# Interface swaps in a nanobody against a bacterial DUF5666 domain-containing protein

The starting design is a 121-residue nanobody (VHH) that meets its target, a bacterial DUF5666 domain-containing protein, with all three CDRs and part of its framework. All structures and binding effects described here are computed predictions, not experimental findings.

Target sequence: MRRALAIASALILPSAAFAHHSAIRFDLTIRDNRVSGIVKEWEPANPHTKIVLEITDEKGTRDVEFEGHSRNNYYRGGWRDGMVKVGDKITLIAAPTRDGSDGGYALGVITADGTRF

Starting binder: QVQLVESGGGLVQAGGSLRLSCAASGFTGIILVRYWYRQAPGKEREWVAAIDVDTGITRYADSVKGRFTISRDNAKNTVYLQMNSLKPEDTAVYYCNVLSLDELDELEEYWGQGTQVTVSA

Modelled complex:
Amino acid sequence: MRRALAIASALILPSAAFAHHSAIRFDLTIRDNRVSGIVKEWEPANPHTKIVLEITDEKGTRDVEFEGHSRNNYYRGGWRDGMVKVGDKITLIAAPTRDGSDGGYALGVITADGTRF
Amino acid sequence: QVQLVESGGGLVQAGGSLRLSCAASGFTGIILVRYWYRQAPGKEREWVAAIDVDTGITRYADSVKGRFTISRDNAKNTVYLQMNSLKPEDTAVYYCNVLSLDELDELEEYWGQGTQVTVSA
């Protein structure tokens, strides 16, 4: 068993904390959050893709940065060059930040033509 | 080789119960979150439940809150979905899904093959 039975968000387990550093700021249990916007940046990369959407909601119109799966992971999920372009309207299945700030982790992408990866 | 094996599906009358299991093996990365999804014929696959492996926090889709419970048995590396008060609308193929973190700081998703649940009126 790799995990100690220690409880506490305030007491980060040494190995778990290192392994989960980039993901710790997102609530990965939330899978039903959808965020739509106009693509301003799409930069597929390993280990994480950079995604910037222009979003309009009750807070106004603004650019919001999301972290996404690696280029390799999206490719295995069906993504190919050209599917996401600046100016497209897309929807992210996005795990939100734990503190409620802008951003999230794109666990899935629905393209302008409805393709999902 | 990573494997996720669902079991426990079947035919049940409305109002009845089933318990699904998903046994995980062969993972070299760190499992972060375990999920259940379902897909009814002609519909999109929809998320049902999640459990965070570290914190134990559970979440449920609104359509199943109060009726379904996700739980984990660490000794068996298995998660369960206890489904009570089943309705015909719960008829679907149920899938388990794992989000893991590999040594390259990449998140990876793995899916089981699914188990059929059919709820008769």
């Amino acid at each position: 068993m790799r995990r100690a039975l220690a409880i506490a968000s305030a007491l980060i387990l040494p190995s778990a904390a290192f392994a989960h550093h980039s993901a710790i700021r997102f609530d990965l249990t939330i899978r039903d959050n959808r965020v739509s916007g106009i693509v301003k940046e799409w930069e597929p990369a390993n280990p994480h893709t950079k995604i910037v959407l222009e979003i309009t909601d009750e807070k106004g119109t603004r650019d919001v940065e999301f972290e996404g799966h690696s280029r390799n992971n999206y490719y295995r999920g069906g993504w190919r060059d050209g599917m996401v372009k600046v100016g497209d309207k897309i929807t992210l299945i996005a795990a939100p930040t734990r503190d409620g700030s802008d951003g999230g982790y794109a666990l899935g992408v629905i393209t302008a033509d409805g393709t999902r990866f | 080789q990573v494997q996720l094996v669902e079991s426990g599906g079947g035919l049940v009358q409305a109002g009845g119960s089933l318990r699904l299991s998903c046994a995980a093996s062969g993972f070299t990365g760190i499992i972060l979150v375990r999920y259940w999804y379902r897909q009814a014929p002609g519909k999109e696959r929809e998320w049902v439940a999640a459990i965070d492996v570290d914190t134990g926090i559970t979440r449920y889709a609104d359509s199943v809150k109060g009726r379904f419970t996700i739980s984990r048995d660490n000794a068996k590396n298995t998660v369960y979905l206890q489904m009570n008060s089943l309705k015909p609308e719960d008829t679907a193929v149920y899938y388990c899904n794992v989000l893991s973190l590999d040594e390259l700081d990449e998140l990876e998703e793995y899916w089981g093959q699914g188990t059929q649940v059919t709820v008769s009126a």

Numbering is sequential along each chain and follows no antibody scheme. Much of the binder gathers around the target loop from Asp27 to Asp32. Binder Val33, Leu99 and Leu107 rest against target Leu28, while binder Tyr35, Tyr37, Trp47 and Glu109 surround target Arg31. CDR3 also reaches target Ser22, His48, Ser70 and Asn73. Salt bridges join binder Glu44, Asp52, Arg59 and Glu108 to target Arg116, Arg98, Asp27 and Arg76, respectively.

Each mutant is built from and compared with the template, meaning the best design so far.

## 1. N97H

For N97H, the predicted binding verdict is favorable. At the base of CDR3, Asn97 only grazes target Arg31, whereas histidine forms a hydrogen bond with it. The pose shifts, and binder Glu109 gains a hydrogen bond to target His69. An uncharged imidazole can accept a hydrogen bond from arginine, although the benefit may owe as much to the adjusted pose. This mutant becomes the template.

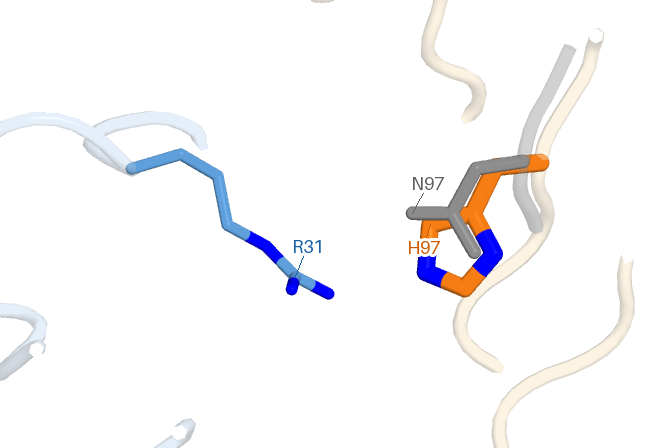
N97H beside target Arg31, with the old side chain in gray, the new one in orange and the target in blue. Dashes in these pictures mark polar contacts in a single prediction; the discussion ignores those that don't recur across predictions.

## 2. I57A/E108F

I57A/E108F is expected to leave the binder about as potent as the template. In CDR2, either side chain at position 57 merely brushes target Thr29. In CDR3, Phe108 trades the salt bridge with target Arg76 for packing against Asn73. Binder Asp105 gains contact with target His21, but Glu106 loses its hydrogen bond to target Ser70 and binder Leu107 leaves target Leu28. These changes may offset one another, and neither swap is kept.

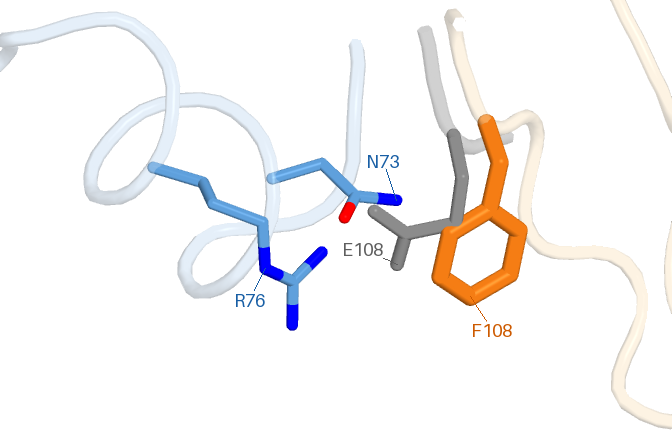
E108F with target Asn73 and Arg76.

## 3. V33A

The modelled effect of V33A is unfavorable for binding. Val33 in CDR1 lies against target Leu28 and Thr29, while alanine scarcely reaches Leu28. Binder Leu32 and Tyr35 pick up contact with that leucine, but target Arg31 loses its hydrogen bond with Tyr35 and its salt bridge with Glu109. Removing two methyl groups seems to unsettle the neighboring polar network. The template retains valine.

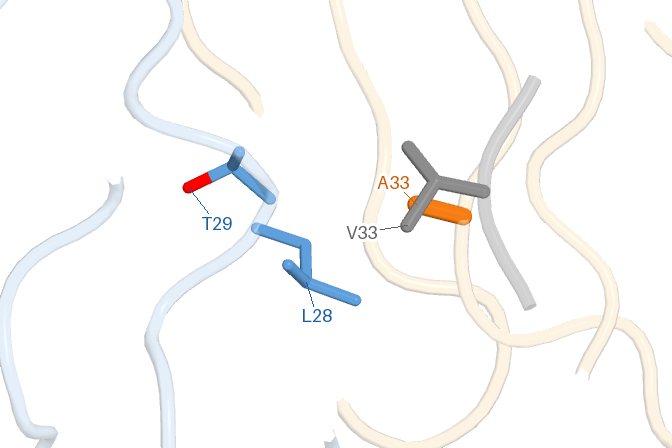
V33A with target Leu28 and Thr29.

## 4. L99I

With L99I introduced, predicted affinity falls. Leu99 in CDR3 packs against target Leu28, whereas isoleucine makes only glancing contact with target Leu28, Arg31 and Leu107. Binder Tyr35 and His97 both lose their hydrogen bonds to Arg31. The two side chains share size and hydrophobic character, so branching closer to the backbone probably spoils the fit. The swap is dropped.

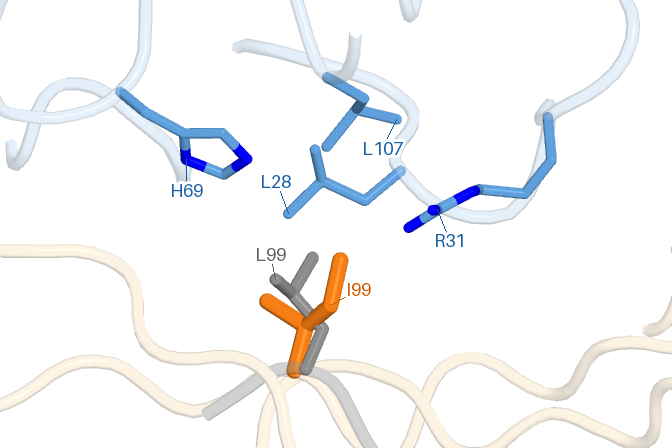
L99I among target Leu28, Arg31, His69 and Leu107.

## 5. I57A/D105H

For binding to the target, I57A/D105H is predicted to be neutral. Position 57 again stays at the fringe of target Thr29. Asp105 in CDR3 hydrogen-bonds to target Ser22 and holds His48 through packing and a backbone hydrogen bond; histidine only skims target Ala19, Pro47 and His48. Binder Leu101 and Leu107 also lose contact with target His21 and Ala23, respectively. The contacts do not explain why these losses cost so little. The template is unchanged.

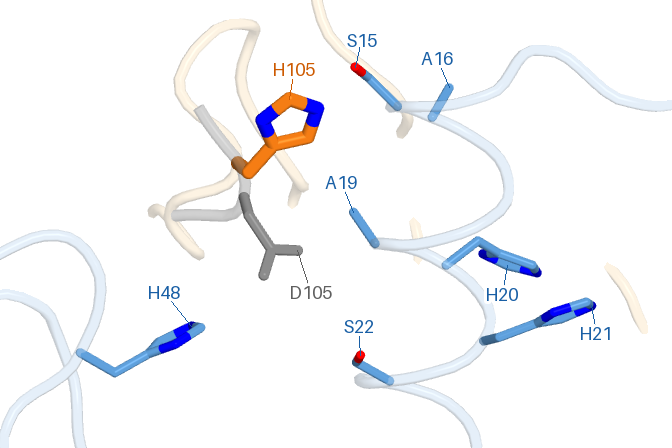
D105H with nearby target residues, including Ala19, Ser22 and His48.

## 6. E106Q

Checked in silico, E106Q looks like an even trade. Glutamine preserves this CDR3 position's packing against target Pro47 and Ser70 but gives up the hydrogen bond to Ser70. Since the amide has nearly the shape of the carboxylate, the result suggests that neither the charge nor that bond contributes much. Glu106 stays.

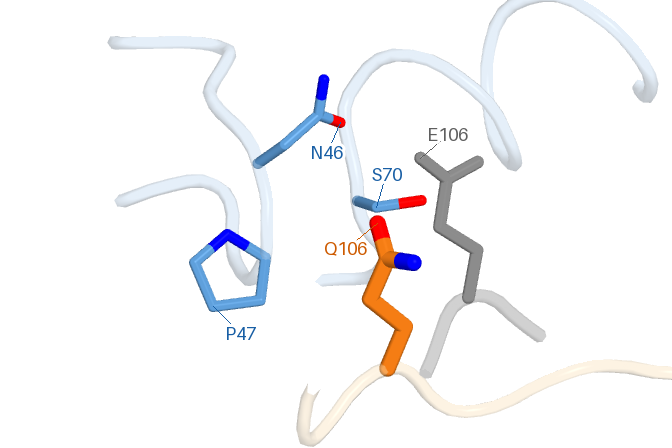
E106Q with target Asn46, Pro47 and Ser70.

## 7. H97N/E108D

For H97N/E108D, the computed binding verdict is neutral. The restored Asn97 now hydrogen-bonds to target Arg31, so that bond is not unique to histidine. The shorter Asp108 exchanges the salt bridge with target Arg76 for a hydrogen bond to Asn73, and binder Leu107 loses contact with target Ala23. Because reverting position 97 alone would undo an earlier gain, E108D may be compensating. The template keeps His97 and Glu108.

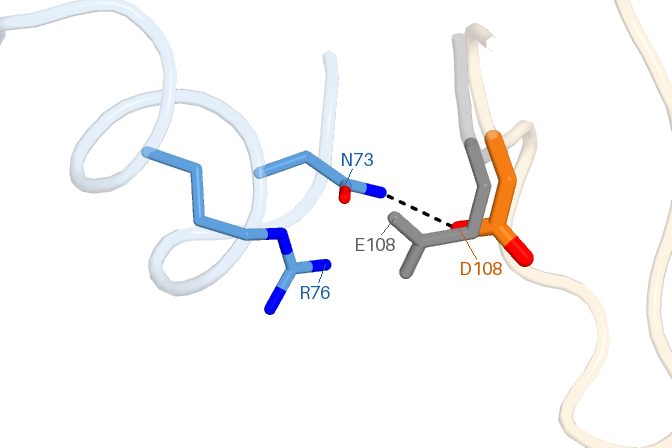
E108D with target Asn73 and Arg76.

## 8. D52M

D52M is predicted to render the binder less potent than the template. Asp52 in CDR2 forms a salt bridge with target Arg98; methionine cannot, and settles against target Thr29. The pose shifts, removing the hydrogen bond from binder His97 to target Arg31 and the contact of binder Leu101 with target His21. The new packing appears to be a poor substitute for the charge pair, and the swap is discarded.

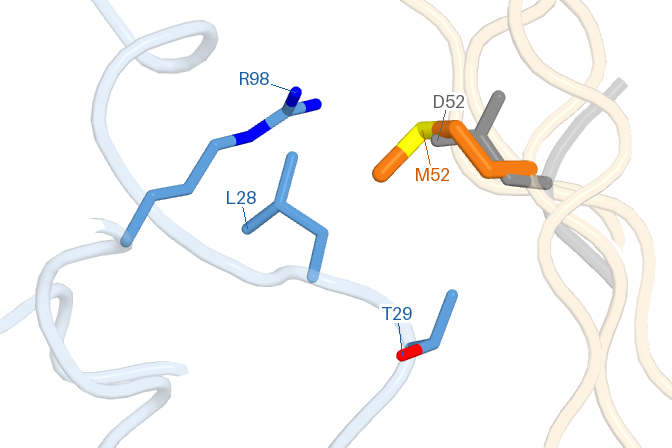
D52M with target Leu28, Thr29 and Arg98.

## 9. D105L

The computed effect of D105L on binding is neutral. Leucine gives up the aspartate's hydrogen bonds to target Ser22 and His48 and lies only loosely beside His21 and His48. The salt bridge from binder Asp52 to target Arg98 also disappears, as does the contact of binder Leu107 with target Ala23. Position 105 thus seems tolerant, and loss of the Arg98 bridge may not be the whole explanation for D52M. The template stands.

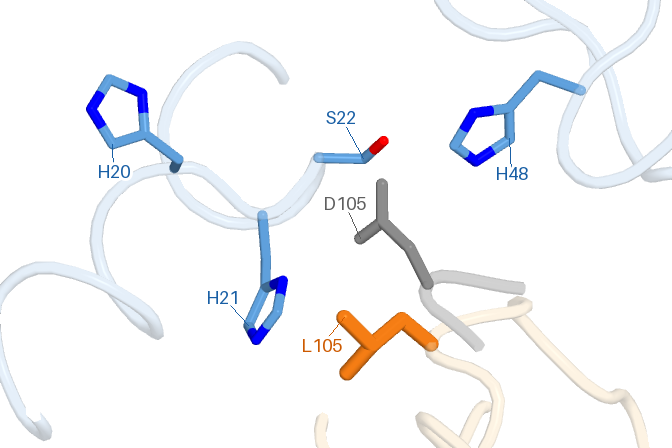
D105L with target His20, His21, Ser22 and His48.

## 10. E109D

With E109D introduced, modelled affinity holds steady. Glu109 in CDR3 forms a salt bridge with target Arg31 and both packs against and hydrogen-bonds to His69. Aspartate, one methylene shorter, bonds to target Asn73 instead. The new partner may provide some compensation, though the contacts do not fully account for the even result. Glu109 is retained.

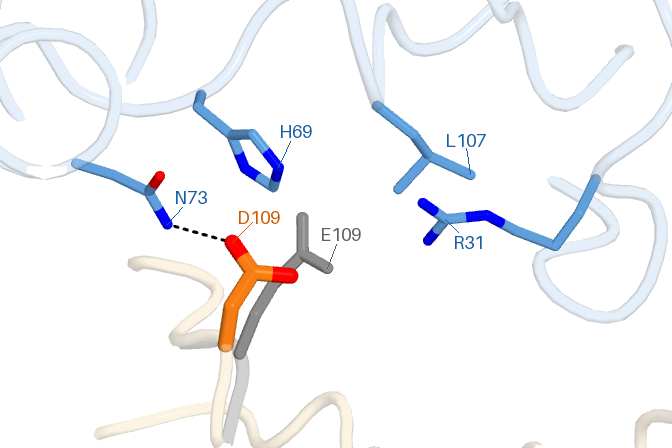
E109D with target Arg31, His69, Asn73 and Leu107.

## 11. V33M

For predicted binding, V33M is detrimental. Methionine still lies against target Leu28 and Thr29, as valine does, but binder Leu107 loses its contact with Leu28. The longer side chain may crowd the cluster around this target leucine. Together with V33A, the result suggests a space closely matched to valine, which remains in the template.

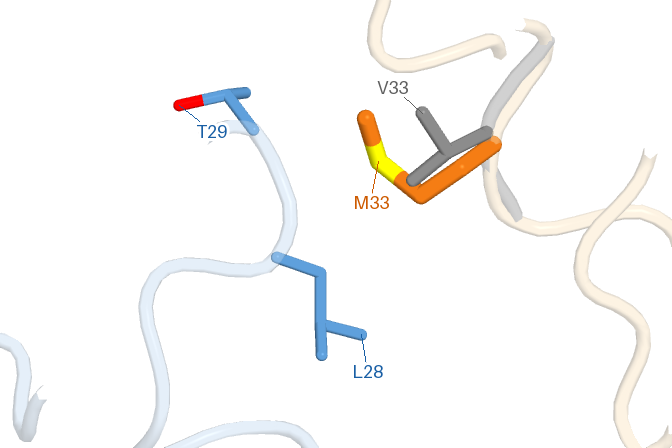
V33M with target Leu28 and Thr29.

## 12. Y35H

Checked in silico, Y35H looks like a major downgrade. Tyr35 in CDR1 hydrogen-bonds to the backbone of target Leu28 and to Arg31, and also lies against that arginine. Histidine packs against target Thr29 and Arg31 but makes neither bond. Binder Trp47 comes away from target Arg31 and Asp32, and His97 loses its bond to Arg31. The smaller ring probably cannot span the distance that tyrosine and its hydroxyl cover. Tyr35 stays.

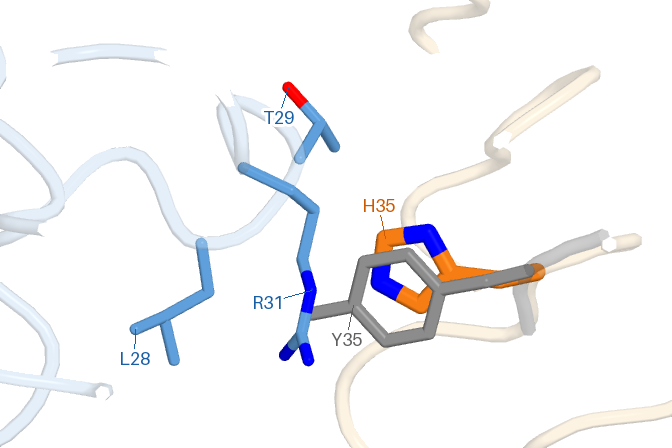
Y35H with target Leu28, Thr29 and Arg31.

## 13. R59Q/H97W

For R59Q/H97W, the predicted binding verdict is strongly unfavorable. In the template, Arg59 of CDR2 forms a salt bridge with target Asp27, hydrogen-bonds to Thr29 and rests on Thr29 and Ile30, while binder His97 bonds to target Arg31. The mutant cannot be placed reliably on the target, so its contacts are unknown. Glutamine removes a complementary charge and tryptophan may be too bulky beside Arg31, but the blame cannot be divided. Neither swap is kept.

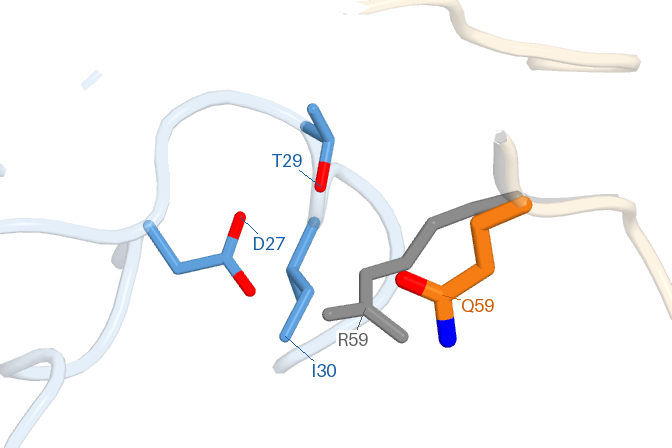
R59Q, with the mutant laid onto the template's pose, beside target Asp27, Thr29 and Ile30.

## 14. D52V

D52V is expected to make the binder less potent than the template. Valine loses the salt bridge to target Arg98 and contacts target Phe18. Binder Tyr35 and Tyr37 gain packing, and Glu44 gains a salt bridge to target Arg34. However, binder Val33 and Leu101 part from target Leu28 and His21, and Asp105 loses its backbone hydrogen bond to target His48. Both hydrophobic replacements at position 52 disturb contacts elsewhere, suggesting that aspartate helps seat the binder. It is retained.

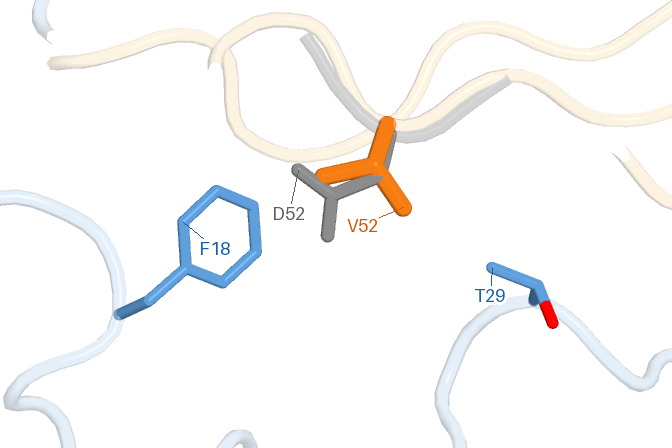
D52V, with the old binder laid onto the new pose, beside target Phe18 and Thr29.

## 15. L101E

The modelled effect of L101E is favorable for binding. In the template, Leu101 of CDR3 rests against target His21. Glutamate instead hydrogen-bonds to target Ser22, and binder Ile30 gains contact with target His20. This stretch of the target presents histidines and a serine hydroxyl, so a carboxylate plausibly suits it better than a hydrocarbon. L101E joins N97H in the template.

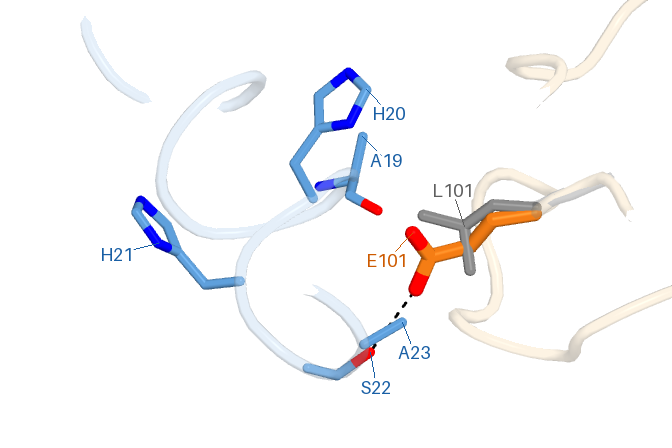
L101E alongside target residues Ala19 through Ala23.

## 16. D54G/E108N

With D54G/E108N introduced, predicted affinity rises. Position 54 in CDR2 has no persistent target contact before or after the swap. Asn108 replaces the salt bridge to target Arg76 with a hydrogen bond to Asn73. Binder Ile30 loses contact with target His20, and Asp105 loses its bond to target Ser22. Glycine might relax CDR2, or removing two negative charges might ease repulsion within the binder, but the contacts do not settle this and neither swap is tested alone. Both are carried forward.

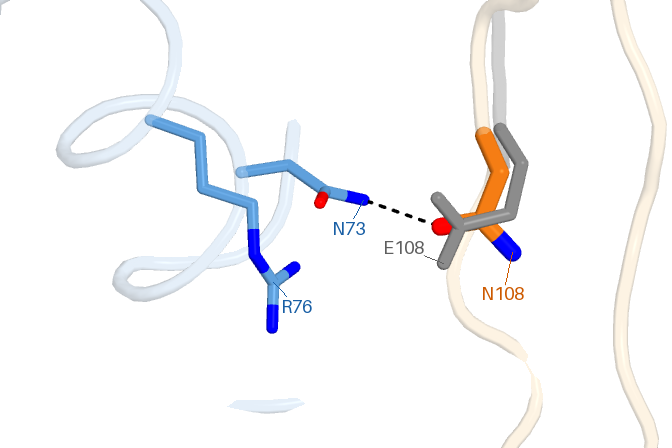
E108N with target Asn73 and Arg76.

## The final design and what the target favors

The best design overall is D54G/N97H/L101E/E108N. It is predicted to bind far better than the starting nanobody, and its interface is modelled with confidence.

Final binder: QVQLVESGGGLVQAGGSLRLSCAASGFTGIILVRYWYRQAPGKEREWVAAIDVGTGITRYADSVKGRFTISRDNAKNTVYLQMNSLKPEDTAVYYCHVLSEDELDELNEYWGQGTQVTVSA

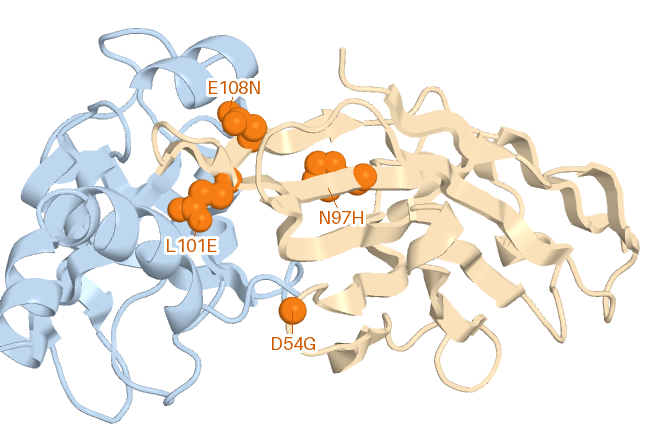
The final complex, with the target in pale blue, the binder in pale orange and the side chains that differ from the start as orange spheres.

The predictions favor, above all, a close fit around target Leu28 and Arg31. Leu28 calls for hydrophobic partners of specific shape: valine at binder position 33 and leucine at 99, accompanied by binder Leu107. Arg31 is served by binder Tyr35, which also bonds to the target backbone, and by a compact hydrogen-bonding residue such as histidine at 97. Binder Tyr37 and Trp47 complete this enclosure but are not varied. Nearby, the models favor keeping binder Asp52 opposite target Arg98 and probably Arg59 opposite target Asp27, although Arg59 is changed only in a double mutant.

Further along CDR3, the predictions allow more freedom. They prefer glutamate to leucine at 101, although its bond to target Ser22 is not among the final contacts, and they favor Asn108 in combination with Gly54. Binder positions 105, 106 and 109 accept the swaps tried without a clear gain or loss.

The predictions argue against shrinking or lengthening binder Val33, moving the branch of Leu99, making position 52 hydrophobic and, most strongly, replacing Tyr35 with histidine or combining R59Q with H97W.